Client: A phenylalanine on a beta strand, surrounded by charged residues, marks this site on a GNAT family N-acetyltransferase from Lactobacillaceae. I have the target and a nanobody, each numbered sequentially along its chain.

Target: MEIKSSNSLESSVYKDALALRKEVFIMEQGVSLELEVAGEKGPLYFTGYLDELPVATARAFEEEPGVWHIQRVAVKKEHRGQGLASELLNGIEVSARDHKINTLTLGAQDQAQAFYKKLGYQVVGEGFMEAGIAHHRMDKSLLS

Starting nanobody: EVQLVESGGGLVQAGGSLRLSCVASGITQKLINMAWYRQPPGNERDWVATIRGISEDYADSVKGRFTVSRDNAKNTLYLQMNSLEPEDTATYYCWDDERDIWGQGTLVTVSS

How do they meet?

Consultant: All structures and binding changes here are computed, with none measured in the lab. The phenylalanine is the target's F61, and the nanobody's I32 and R52 rest against it. In CDR3, D97 pairs with the target's R59 and R72. Each variant changes the nanobody and is compared with the parent sequence, the best design up to that point.

Client: What does R52W/I54H in CDR2 do?

Consultant: It is predicted to bind much worse, with no reliable pose. R52 normally hydrogen-bonds to the backbone of target G39 and K41, while I54 lies against target E62 and E64. Tryptophan probably cannot reproduce arginine's hydrogen bonds, though either replacement could be responsible.

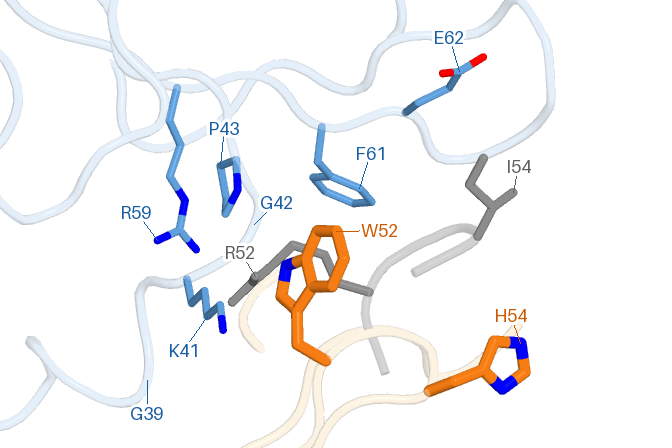
R52W/I54H near target G39, K41, F61 and E62, with old side chains gray, new ones orange and target residues blue. Here and below, any dashes link polar atoms that lie close in one sampled model; the text follows the consensus of the predictions, so the two can differ.

Client: And I32L/D97E/R99Y?

Consultant: That is a poorer predicted binder. In CDR1, L32 keeps isoleucine's contacts with target F61 and E63. E97 retains both salt bridges but loses a hydrogen bond to target Q71 and approaches the like-charged target E40, which may cost something. Position 99 only grazes the target with either side chain.

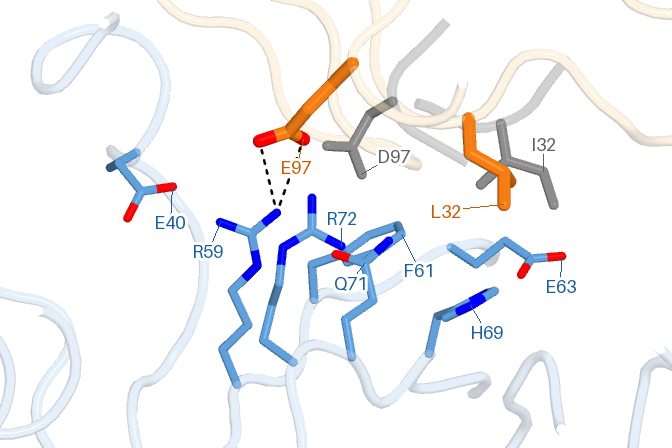
D97E and I32L with target E40, R59, F61 and R72.

Client: How about T28D/D97Y/R99T?

Consultant: It is predicted to destabilize the complex greatly. Y97 touches target G39, but the salt bridges to target R59 and R72 disappear and the nanobody shifts. Positions 28 and 99 had little contact to lose, so I suspect the missing charge at 97.

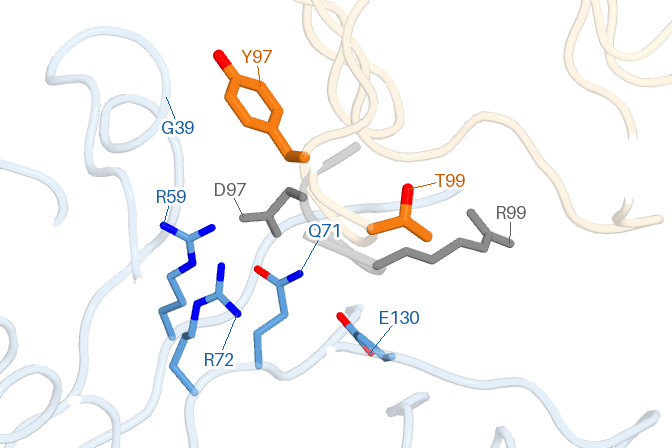
D97Y and R99T with target G39, R59 and R72.

Client: What happens with N33D/R52I/E98M?

Consultant: The variant is predicted to bind worse. D33 in CDR1 gains a salt bridge to target R59. However, I52 keeps only the contact with target F61, and M98 gives up glutamate's hydrogen bonds to target H69 and Q71. The lost polar contacts may outweigh the new pair.

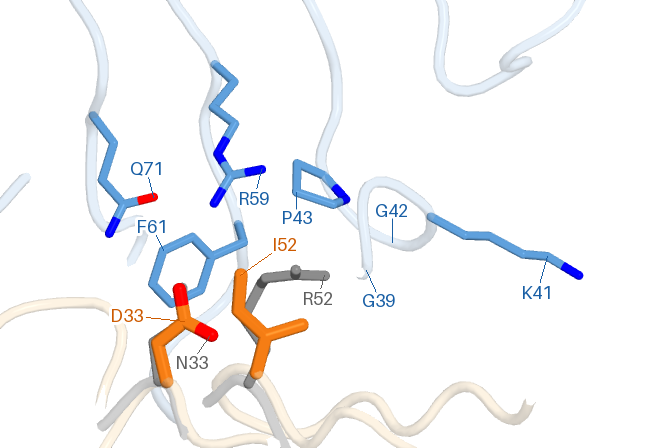
R52I and N33D with target G39, K41, R59 and F61.

Client: T28D/G53T/R99H?

Consultant: A much poorer predicted binder, lacking any dependable pose. All three original residues merely brush the target, so contacts explain little. G53 lies beside target F61, E62 and E63, where a branched side chain might crowd the strand or strain CDR2.

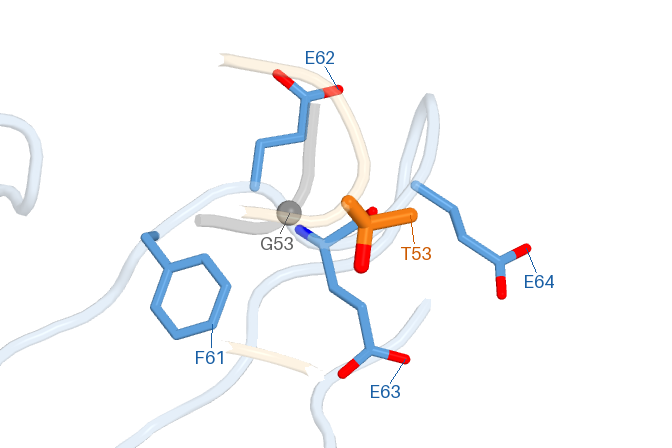
G53T beside target residues F61 through E64.

Client: What about two serines, G53S/I54S?

Consultant: They are predicted to destabilize the complex severely, and no convincing arrangement emerges. In the parent sequence, I54 makes a backbone-to-backbone hydrogen bond with target E62. Serine could make it too, but offers less packing surface, and losing glycine's flexibility next door may misalign the loop.

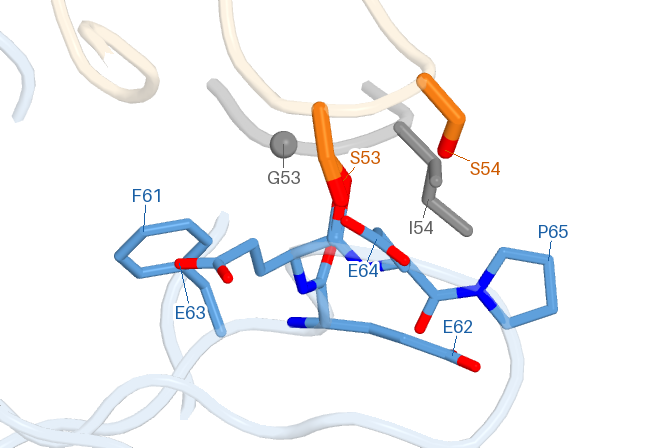
I54S and G53S along target F61, E62 and E64.

Client: How does N33S/I54Y/D97L fare?

Consultant: It is predicted to bind worse. Y54 lies against target E64 and P65 but loses the backbone bond to target E62. L97 trades its salt bridges for contact with target A38, while S33 stays marginal. The new nonpolar contacts apparently cannot replace the polar ones.

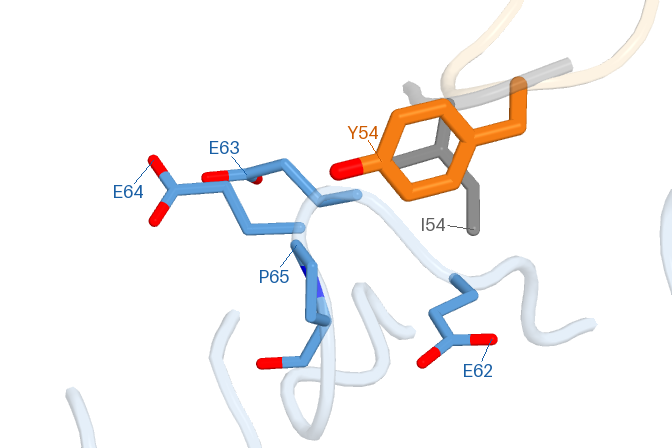
I54Y with target E62, E64 and P65.

Client: And Q29I/I32D in CDR1?

Consultant: This pair is predicted to bind far worse and has no trustworthy pose. Q29 ordinarily leans on target F128, and I32 on target F61 and E63. Aspartate at 32 would put a negative charge beside an aromatic ring and another acid, a plausible but unisolated cause.

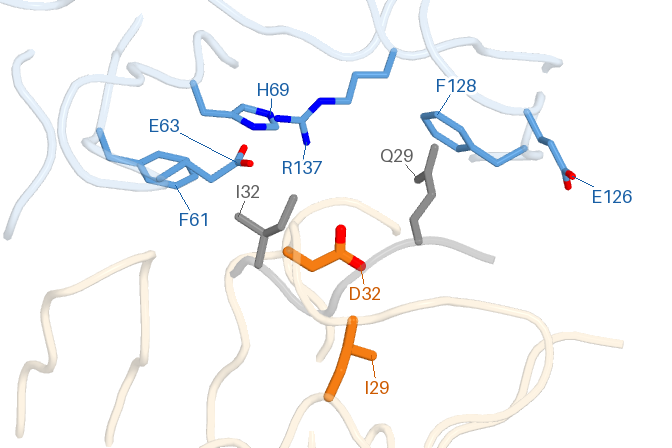
I32D and Q29I laid onto the parent sequence's pose, near target F61, E63 and F128.

Client: What does N33T/D57E do?

Consultant: It is predicted to stabilize the complex, and becomes the parent sequence. In CDR2, D57 hardly reached target K41, whereas E57 forms a salt bridge with it and packs against both it and target G42. Glutamate's extra carbon plausibly supplies the reach. T33 only skims target F61, and the nanobody's K30 gains a salt bridge to target E63, so the credit cannot be assigned cleanly.

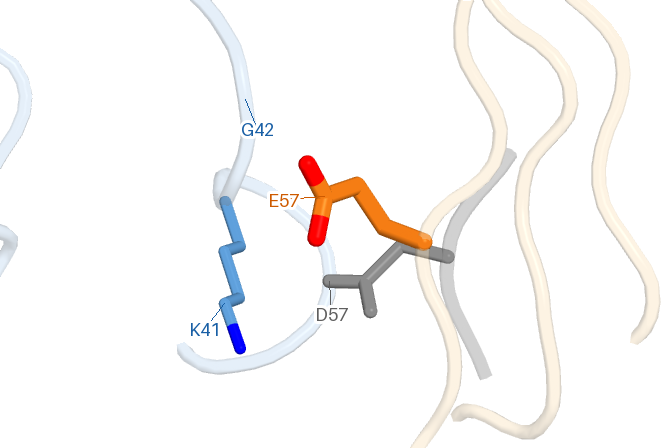
D57E with target K41 and G42.

Client: From there, T33G/D97E/E98M?

Consultant: It is a better predicted binder, and all three replacements carry forward into a new parent sequence. E98 had only faint contacts by this stage, while M98 settles against target F61 and H69, rings that suit a flexible, nonpolar side chain. E97 keeps just the salt bridge to target R59, and G33 makes no lasting contact.

D97E and E98M each appeared in a poorer variant earlier, so context seems to matter. Here R52 is intact, and glycine at 33 might leave extra room.

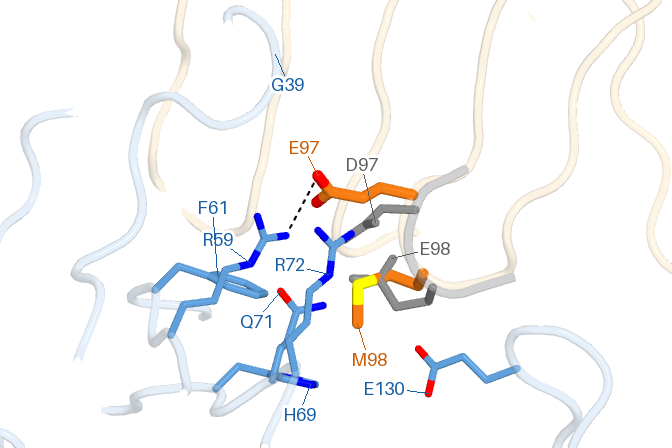
D97E and E98M with target R59, F61, H69 and R72.

Client: What about I32T/R52I/G53S?

Consultant: It is predicted to destabilize the complex strongly, leaving the pose unresolved. All three positions border target F61. Threonine offers that ring less nonpolar surface, and isoleucine cannot make R52's side-chain hydrogen bonds. An earlier variant with R52I still docked, so the other replacements probably contribute.

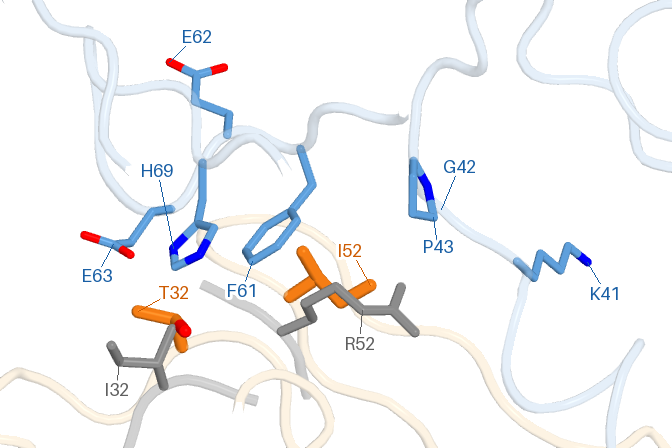
R52I and I32T with target K41, P43, F61 and E63.

Client: And E97V/M98A/D100Y in CDR3?

Consultant: A far poorer predicted binder. Position 100 previously had no regular contact, and Y100 now packs against target L33 and R72, also hydrogen-bonding to the latter. But V97 swaps the salt bridge to target R59 for a backbone bond to target R72, and A98 no longer covers target F61 and H69. Those losses seem to dominate.

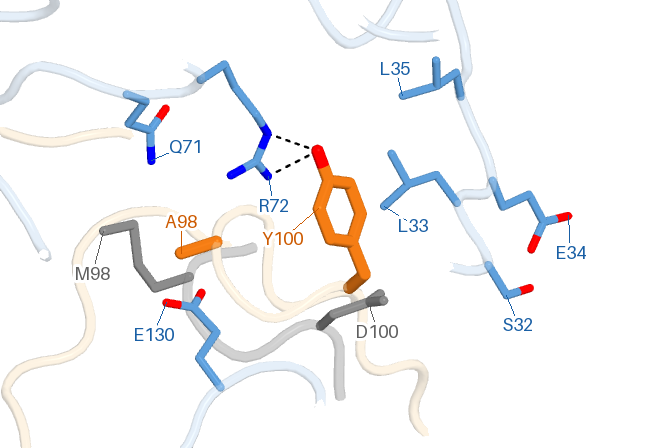
D100Y and M98A with target L33, Q71 and R72.

Client: How does G53L/Y58H/D100Y do?

Consultant: It is predicted to bind much worse, without a credible pose. Y58 only grazed target K41 and D100 had no stable partner, so lost contacts are a poor explanation. Leucine crowding the target strand at position 53 is my guess.

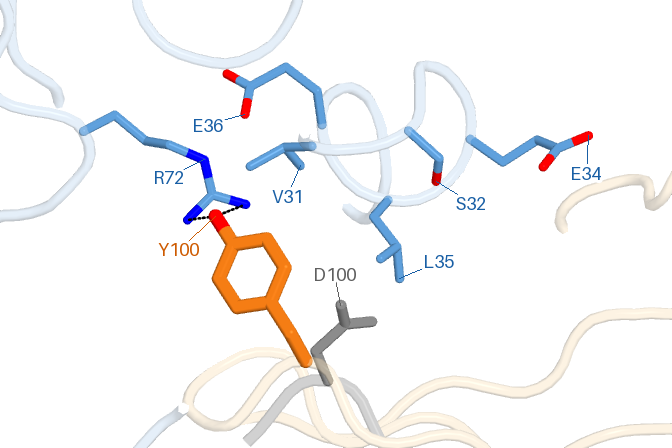
D100Y near target E34, L35, E36 and R72.

Client: G53F/I54T/E57D?

Consultant: This is predicted to destabilize the complex greatly, and its placement is uncertain. Phenylalanine adds bulk beside target F61, threonine trims the side chain lying on target E62 and E64, and aspartate shortens the reach to target K41. The starting design docked with D57, which points more toward the other two.

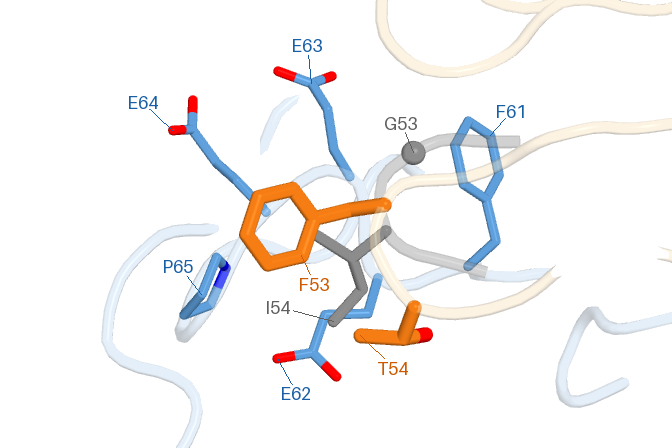
G53F and I54T along target F61, E62 and E64.

Client: And Q29S/K30Y/R52W?

Consultant: It is a much poorer predicted binder, again with no settled pose. Serine offers target F128 less surface, tyrosine cannot make K30's salt bridges to target E63 and E64, and tryptophan likely disrupts R52's hydrogen bonds. Their individual effects cannot be separated.

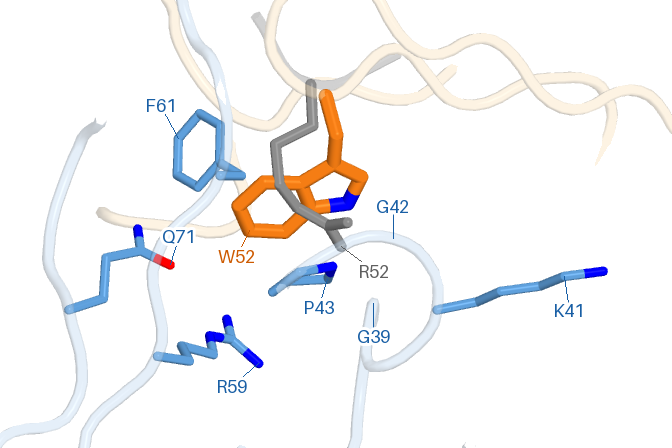
R52W with target G39, K41, P43 and F61.

Client: Which design comes out best?

Consultant: The one carrying N33G/D57E/D97E/E98M relative to the start. It is predicted to bind far better than the starting nanobody, with a confidently modelled interface.

Best design: EVQLVESGGGLVQAGGSLRLSCVASGITQKLIGMAWYRQPPGNERDWVATIRGISEEYADSVKGRFTVSRDNAKNTLYLQMNSLEPEDTATYYCWDEMRDIWGQGTLVTVSS

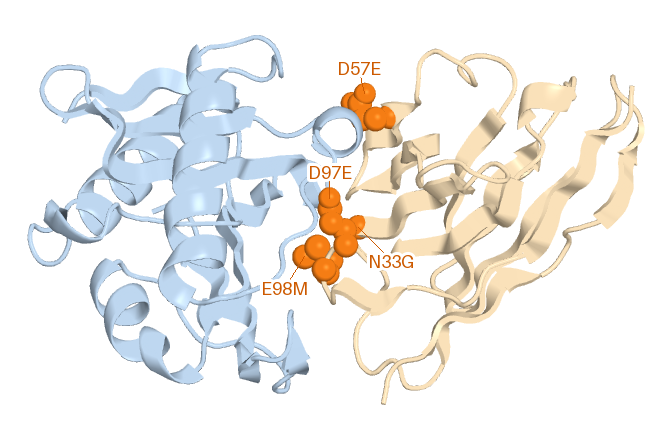
The whole final complex, with the target pale blue, the nanobody pale orange and side chains that differ from the start as orange spheres.

Client: So what does this target want from a binder?

Consultant: The predictions favor nonpolar packing around target F61, from the nanobody's I32 and M98, ringed by complementary charges. That means lysine at 30 for target E63 and E64, an acid at 97 for target R59, and glutamate at 57 to reach target K41. They favor arginine at 52 for the backbone of target G39 and K41, glycine at 53, and isoleucine at 54 along target E62. Q29 and the framework's W47 add packing against target F128 and the helix at A38 and G39, respectively.

They disfavor a side chain at 53, polar residues at 32, uncharged ones at 97 and replacing R52 or I54. Because replacements always came in groups, these preferences are inferred from recurring patterns.